# Editing a nanobody against a bdelloid DUF2891 protein

Our target is a DUF2891 domain-containing protein from Bdelloidea, possibly just one domain of it: MYRRFASLALSCVHREYPNKIAHVLVSDSDAQPPRQLTPAFYGCFDWHSAVHGHWLLARLARIDTTLAAECREALGKSFTKEKLLDEVKYISSDQRQTFERPYGLAWFLQLATELDEWAQEEKEITAEKRI

Our starting nanobody, numbered sequentially along the chain: QVQLQESGGGLVQAGGSLRLSCTTSGLTSDYIILSWFRQAPGEEREFVGAILVINGGADYADSVKGRFTISRDNAKNTFYLQMNSLKTEDTAVYYCAAVNLSVDNWRDIRIYWGQGTQVTVSS

Modelled complex:
Amino acid sequence: MYRRFASLALSCVHREYPNKIAHVLVSDSDAQPPRQLTPAFYGCFDWHSAVHGHWLLARLARIDTTLAAECREALGKSFTKEKLLDEVKYISSDQRQTFERPYGLAWFLQLATELDEWAQEEKEITAEKRI
Amino acid sequence: QVQLQESGGGLVQAGGSLRLSCTTSGLTSDYIILSWFRQAPGEEREFVGAILVINGGADYADSVKGRFTISRDNAKNTFYLQMNSLKTEDTAVYYCAAVNLSVDNWRDIRIYWGQGTQVTVSS
């Protein structure tokens, strides 16, 4: 059951097309492929679906440890330092105040909560084994 | 050391207004999501609203949209939840939370929580 859900998310989080980006074009630099504009969240058709897909991978990795390696690998491909910096700069521009409103930030907060909880669980497991 | 502290909770009659404050420290970047959540007794914590600090982009839960507004004091590390047209259903402990987006490693993403402030709306 969980492996089928993981496979759906894994199939889309790095699939750039088809894609829908709705934003104001200020210059030619805003007319670029999804991967260039939002390099962490360019798959799954649109930005909030990519965020949700990554949340699902993190969630399933916590529920089913046999999926953890695959999910961590996919998350690591999306969440490099350079990609996260570029993503944050994109959504932070003045012309992006309404980008993915009203639910984009709520979904990102849910992802951030999942990642924080996962990291705490891994630290606790490691500490127990060393004792 | 990121710290958040809510204040401004209290008792208010239905239809009234209240402004909550969240004082932050240890947040050194404007690449931050600041958010408000609430939790009523026996219920799970629910999203109220969030703002991306650097550009002011904001999201709100449908249940509070048009009644609640997040704002900030540019001179201080203080953020507000302005709550208007309050209903008895808004009674809860309100929490502020922060995520710093300026991290080197995605395993370092953390959500930081305040201690909570009680809001009670009487009929």

Every structure and binding outcome here is a computed prediction, and none has been measured.

## 1. Positions 31 and 52

We begin with tyrosine 31 to aspartate and leucine 52 to phenylalanine. Judged against the starting design, our first parent, the predicted hold is neither firmer nor looser. In CDR1, residue 31 trades the target's Val88 and Ser92 for Leu85. In CDR2, residue 52 leaves the target's Ile91 and Leu105 for Val88, Lys89 and Ser92. Gains and losses may cancel, and we keep the parent.

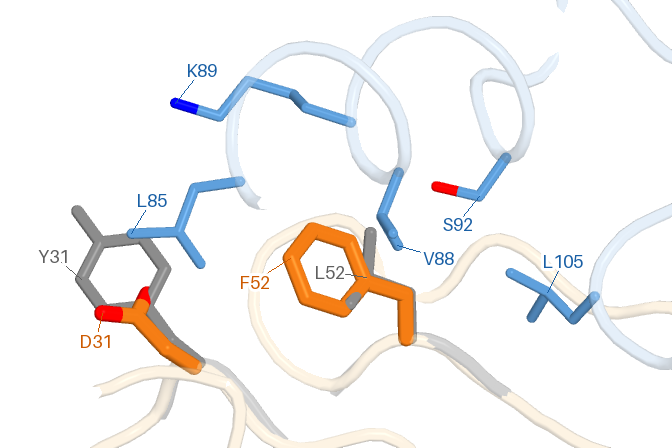
Tyrosine 31 to aspartate and leucine 52 to phenylalanine near target Leu85, Val88 and Ser92, with the parent overlaid on the new pose, old side chains gray, new ones orange and target residues blue. In every panel, a dashed line is a polar contact in that particular model; the text follows the consensus of the predictions, so the two can differ.

## 2. Positions 52, 54 and 104

Now take leucine 52 to phenylalanine, isoleucine 54 to proline and aspartate 104 to glutamate: a probable improvement. This time the ring keeps the target's Ile91 and Leu105 while adding Val88 and Ser92, plausibly covering more hydrophobic surface. Pro54 still meets target Ser92, and Glu104 preserves the salt bridge to target Lys81. We cannot divide the credit, and all three enter the new parent.

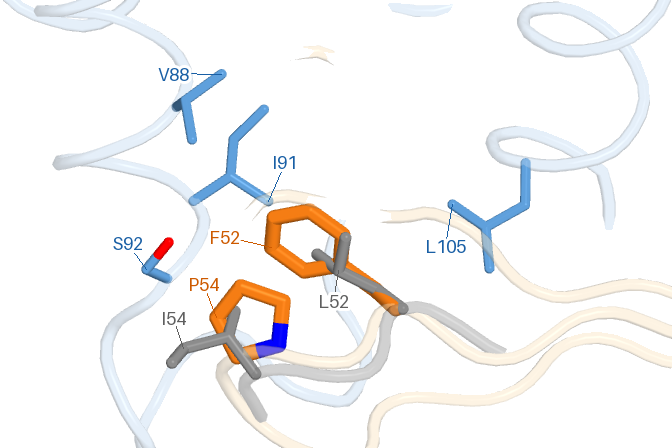
Leucine 52 to phenylalanine and isoleucine 54 to proline, beside target Val88, Ile91, Ser92 and Leu105.

## 3. Position 106

In CDR3, tryptophan 106 to phenylalanine leaves predicted binding about the same. The smaller ring retains the target's Leu75, Phe79, Leu115 and Trp118, and also reaches Arg72 and Gly76. A single ring apparently suffices here, but the parent stays.

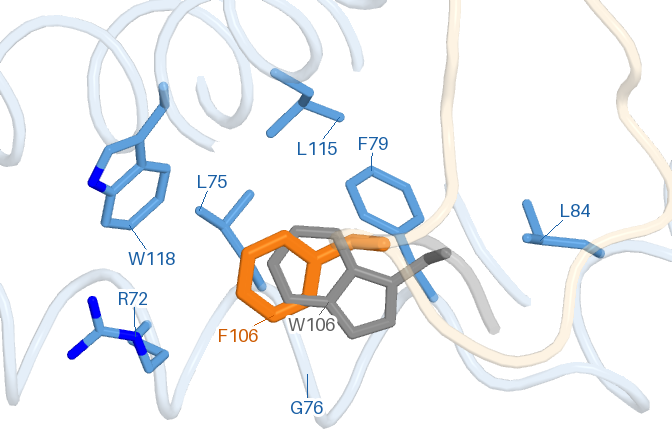
Tryptophan 106 to phenylalanine, among target Leu75, Phe79, Leu115 and Trp118.

## 4. Position 35

For serine 35 to aspartate, the predicted effect is strongly unfavorable. This CDR1 serine only grazes the target's Leu109, whereas aspartate presses against it, and the binder's Ile109 loses target Ala112. Putting a charge against a hydrocarbon side chain probably costs it water without offering a partner.

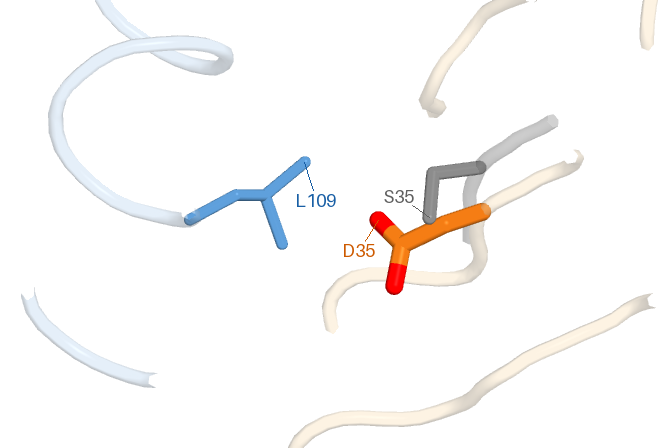
Serine 35 to aspartate, next to target Leu109.

## 5. Positions 52, 54 and 101

Here we have phenylalanine 52 to asparagine, proline 54 to glutamine and leucine 101 to glutamate. Against the parent, the modelled hold is much looser. Asn52 exchanges the ring's broad packing for a hydrogen bond to the target's Ile91 backbone. Gln54 stays on target Ser92, while Glu101 in CDR3 keeps target Val88 but loses Phe108. Polar groups likely suit this oily surface poorly, though no edit is isolated.

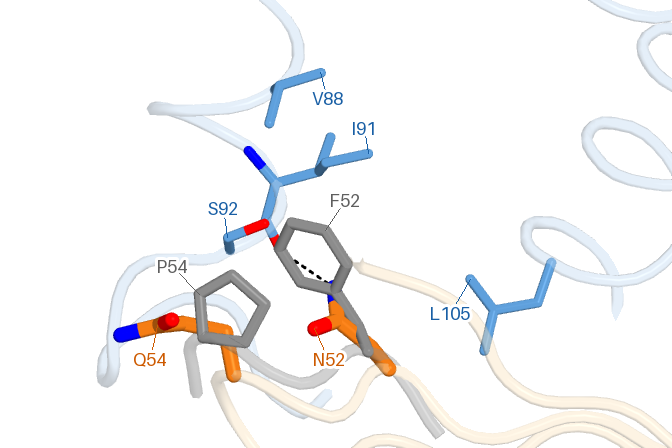
Phenylalanine 52 to asparagine and proline 54 to glutamine, near target Val88, Ile91, Ser92 and Leu105.

## 6. Position 110

Next, arginine 110 to lysine in CDR3: a probable wash. The salt bridge to target Asp116 becomes simple packing, but a close approach to the like-charged target Lys123 disappears too. The binder's Ile111 gains a backbone hydrogen bond to Asp116, while its Ala58 loses one to target Arg101. These changes may balance, and we keep arginine.

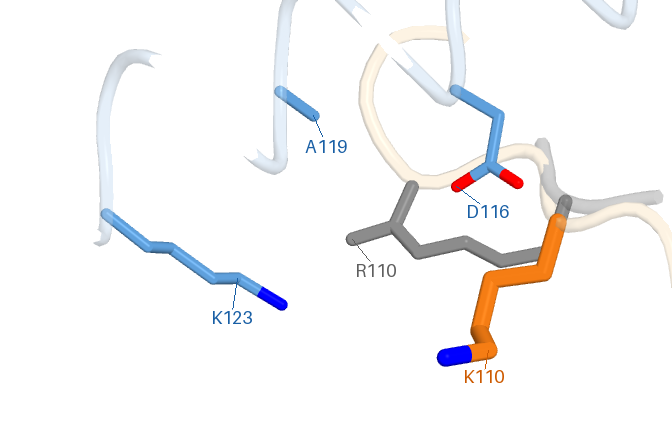
Arginine 110 to lysine, near target Asp116, Ala119 and Lys123.

## 7. Positions 31 and 105

Introduced together, tyrosine 31 to aspartate and asparagine 105 to glycine improve predicted binding. Asp31 keeps the target's Val88 and releases Leu85. Gly105 just brushes target Phe79, where asparagine had no stable contact. But look at its neighbors: Glu104 and Trp106 gain backbone-to-backbone hydrogen bonds with target Lys81 and Phe79, respectively. Glycine's flexibility may let CDR3 settle closer, although we never see that edit alone. Both edits carry forward.

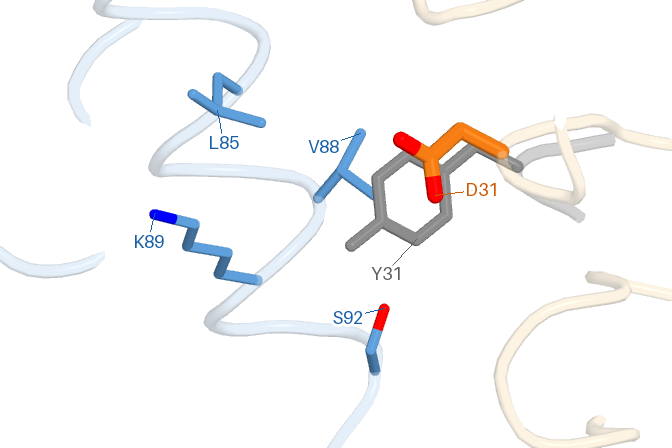
Tyrosine 31 to aspartate, near target Leu85 and Val88.

## 8. Positions 52, 58 and 110

For phenylalanine 52 to tyrosine, alanine 58 to glutamate and arginine 110 to methionine, the computed effect is very unfavorable. Tyr52 slips off the target's Ile91 and Leu105 toward Lys89. Residue 58 loses its backbone hydrogen bond to target Arg101, and Met110, like the arginine in this parent, makes only light contact around target Asp116. The binder's Ile33 also leaves Leu105, suggesting a shifted pose that we cannot pin on one edit.

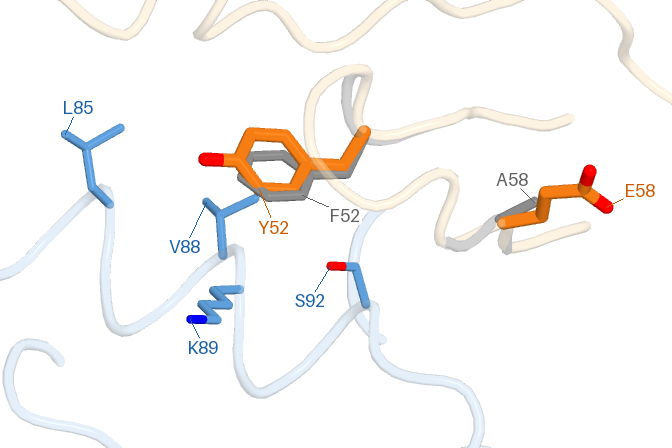
Phenylalanine 52 to tyrosine and alanine 58 to glutamate near target Val88, Lys89 and Ser92, with the parent overlaid on the new pose.

## 9. Positions 55 and 101

With asparagine 55 to serine and leucine 101 to methionine, the expected hold is far looser than the parent's. Asn55 hydrogen-bonds to the target's Ile91, Ser93 and Gln97, while the shorter serine bonds only to Ser92. The binder's Phe52 also loses target Ile91 and Leu105. Since Met101 keeps target Val88 and Phe108 and adds Leu84, the lost asparagine network is the likelier cause, though unproven.

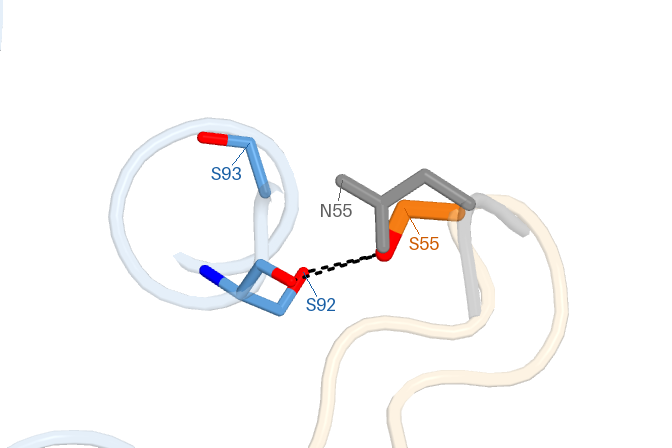
Asparagine 55 to serine beside target Ser92 and Ser93, with the parent overlaid on the new pose.

## 10. Position 57

Then glycine 57 to alanine in CDR2: a probable impairment. Glycine lies lightly against the target's Gln97, Arg101 and Leu105, while alanine packs on Gln97 alone. The contacts explain little, but the methyl group may crowd the loop or restrict its backbone.

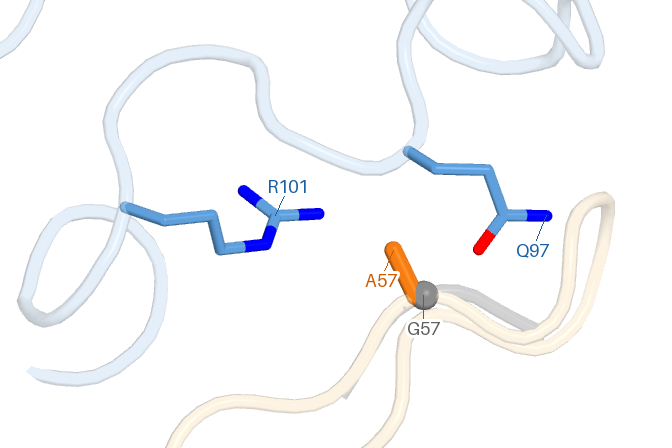
Glycine 57 to alanine, near target Gln97 and Arg101.

## 11. Positions 107 and 110

In this binder, arginine 107 to serine with arginine 110 to glycine sharply impairs predicted binding. Ser107 escapes the like charge of target Arg72 but gives up a salt bridge to Glu122, and Gly110 only skims target Asp116. Farther away, the binder's Ile33 loses target Leu105 and its Phe52 loses Ile91. Perhaps the arginines help position the whole nanobody.

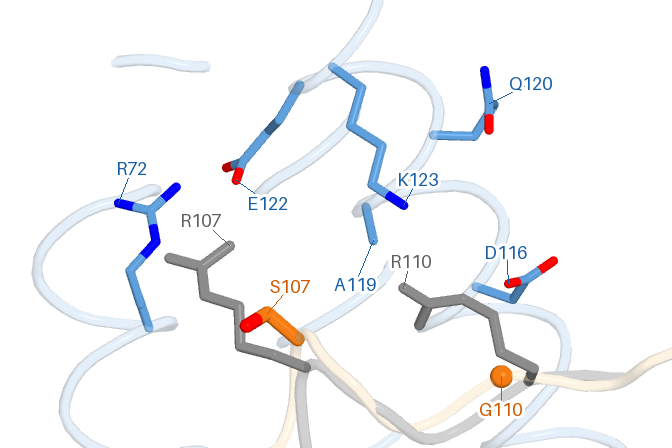
Arginine 107 to serine and arginine 110 to glycine, near target Arg72, Asp116 and Glu122.

## 12. Position 106

For tryptophan 106 to tyrosine, the predicted effect is favorable. Tyrosine keeps the target's Arg72, Leu75, Phe79, Leu115 and Trp118 and adds Gly76, though the backbone hydrogen bond to Phe79 goes. In the framework, Asp62 gains packing and a backbone hydrogen bond with target Tyr103. Phenylalanine reached the same residues in an earlier parent without benefit, so the ring's contacts alone do not explain this. The variant becomes our parent.

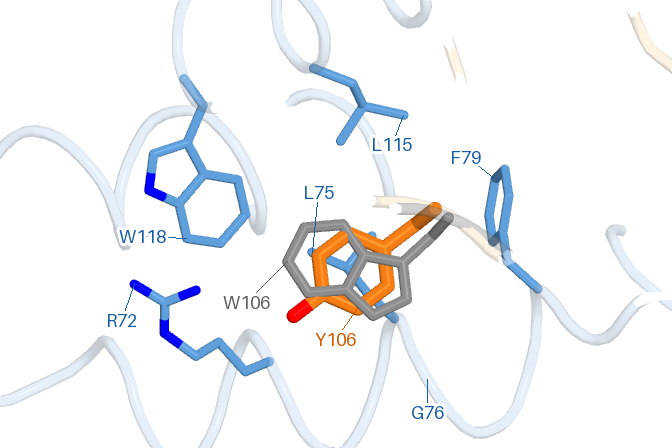
Tryptophan 106 to tyrosine, among target Arg72, Leu75, Gly76, Phe79, Leu115 and Trp118.

## 13. Position 104

With glutamate 104 to aspartate, the modelled hold is about as firm as the parent's. The shorter acid loses some packing on target Lys81 but keeps both the salt bridge and the backbone hydrogen bond. Length seems to matter little, and glutamate stays.

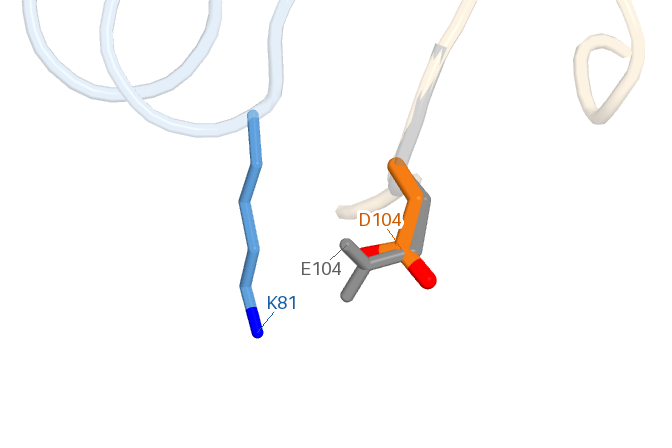
Glutamate 104 to aspartate, beside target Lys81.

## 14. Position 54

Now proline 54 to leucine: a probable large impairment. Proline rests on target Ser92, whereas leucine hardly reaches Lys89. The binder's Phe52 loses target Leu105, and backbone hydrogen bonds to target Arg101 and Tyr103 disappear. Proline may help shape CDR2, although isoleucine managed the Ser92 contact in the starting design.

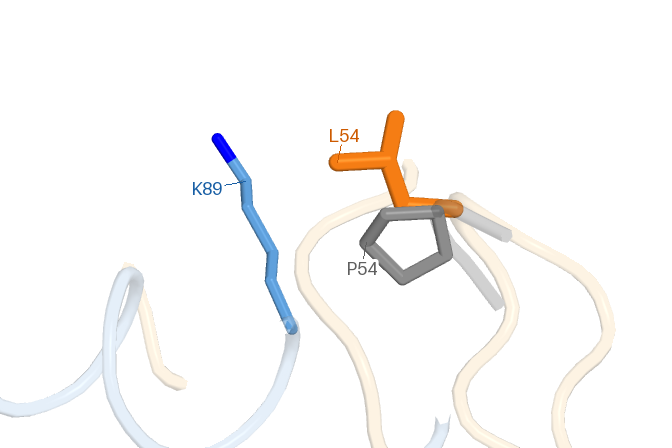
Proline 54 to leucine near target Lys89, with the parent overlaid on the new pose.

## 15. Positions 52, 59 and 106

Together, phenylalanine 52 to tyrosine, aspartate 59 to leucine and tyrosine 106 to lysine severely impair predicted binding. No reliable pose emerges, so we can only reason from the parent. There, Asp59 forms a salt bridge with target Arg101 and hydrogen-bonds to the backbone of Gly104 and Leu105, which a leucine side chain cannot do. The other edits bring polar groups to largely hydrophobic sites. Any of them could contribute.

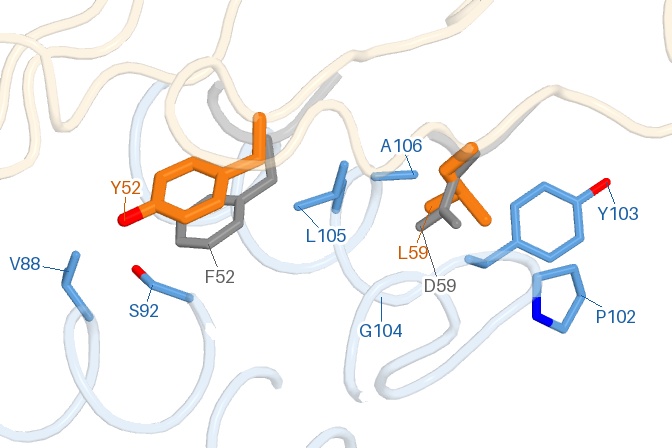
Aspartate 59 to leucine and phenylalanine 52 to tyrosine near target Val88, Gly104 and Leu105, with the variant overlaid on the parent's pose.

## 16. Position 56

For glycine 56 to leucine, the computed effect is strongly unfavorable. Glycine grazes target Gln97, and leucine finds no lasting partner. Next door, Asn55 loses its hydrogen bonds to the target's Ile91, Ser93 and Gln97. The turn probably needs glycine to aim that asparagine.

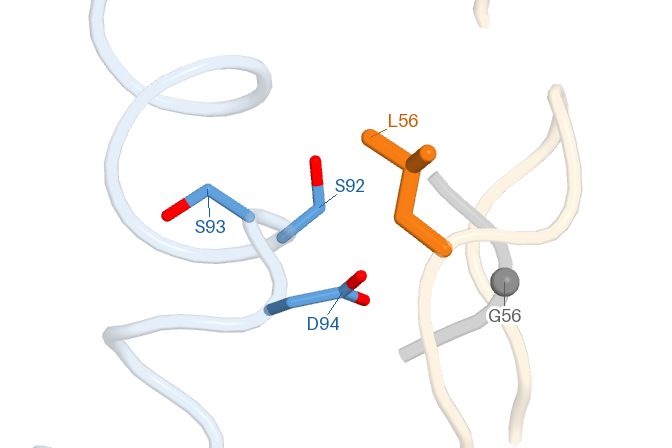
Glycine 56 to leucine near target Ser92, Ser93 and Asp94, with the parent overlaid on the new pose.

## What this target wants

The best design is variant 12, predicted to bind far better than the start, with a confidently modelled interface: QVQLQESGGGLVQAGGSLRLSCTTSGLTSDDIILSWFRQAPGEEREFVGAIFVPNGGADYADSVKGRFTISRDNAKNTFYLQMNSLKTEDTAVYYCAAVNLSVEGYRDIRIYWGQGTQVTVSS

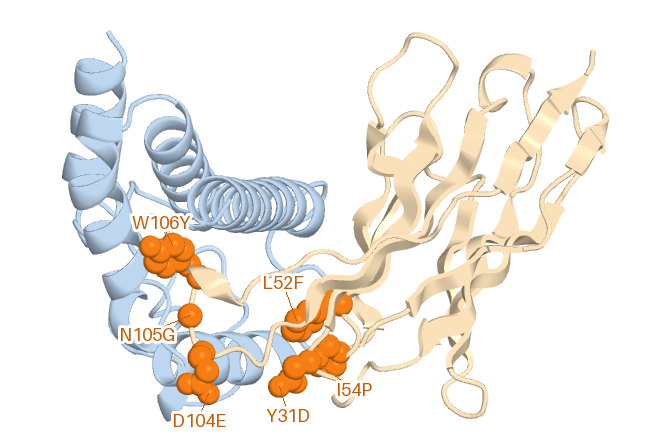
The whole final complex, with the target pale blue, the binder pale orange and side chains that differ from the start as orange spheres.

It carries Asp31, Phe52, Pro54, Glu104, Gly105 and Tyr106, of which only Tyr106 shows a predicted gain as a lone edit.

The predictions favor hydrophobic side chains over the target's helices. The binder's Ile33, Phe37, Phe47, Phe52 and Leu101 cover the surface formed by target Val88, Ile91, Leu105, Phe108 and Leu109. Binder position 106 suits an aromatic ring, preferably tyrosine, against target Leu75, Phe79, Leu115 and Trp118.

Around that core, they favor well-placed polar groups: Asn55 and Asp59 bonding to the target's backbone, Asp62 at target Tyr103, and either acid at position 104 facing target Lys81. Pro54, Gly56 and Gly57 appear to keep CDR2 in shape.

The predictions argue against an acid at binder position 35, leucine at 54, and added side chains at 56 or 57. With less certainty, because these edits came in groups, they also discourage polar replacements at 52 and 101, losing Asn55 or Asp59, and removing Arg107 and Arg110 together.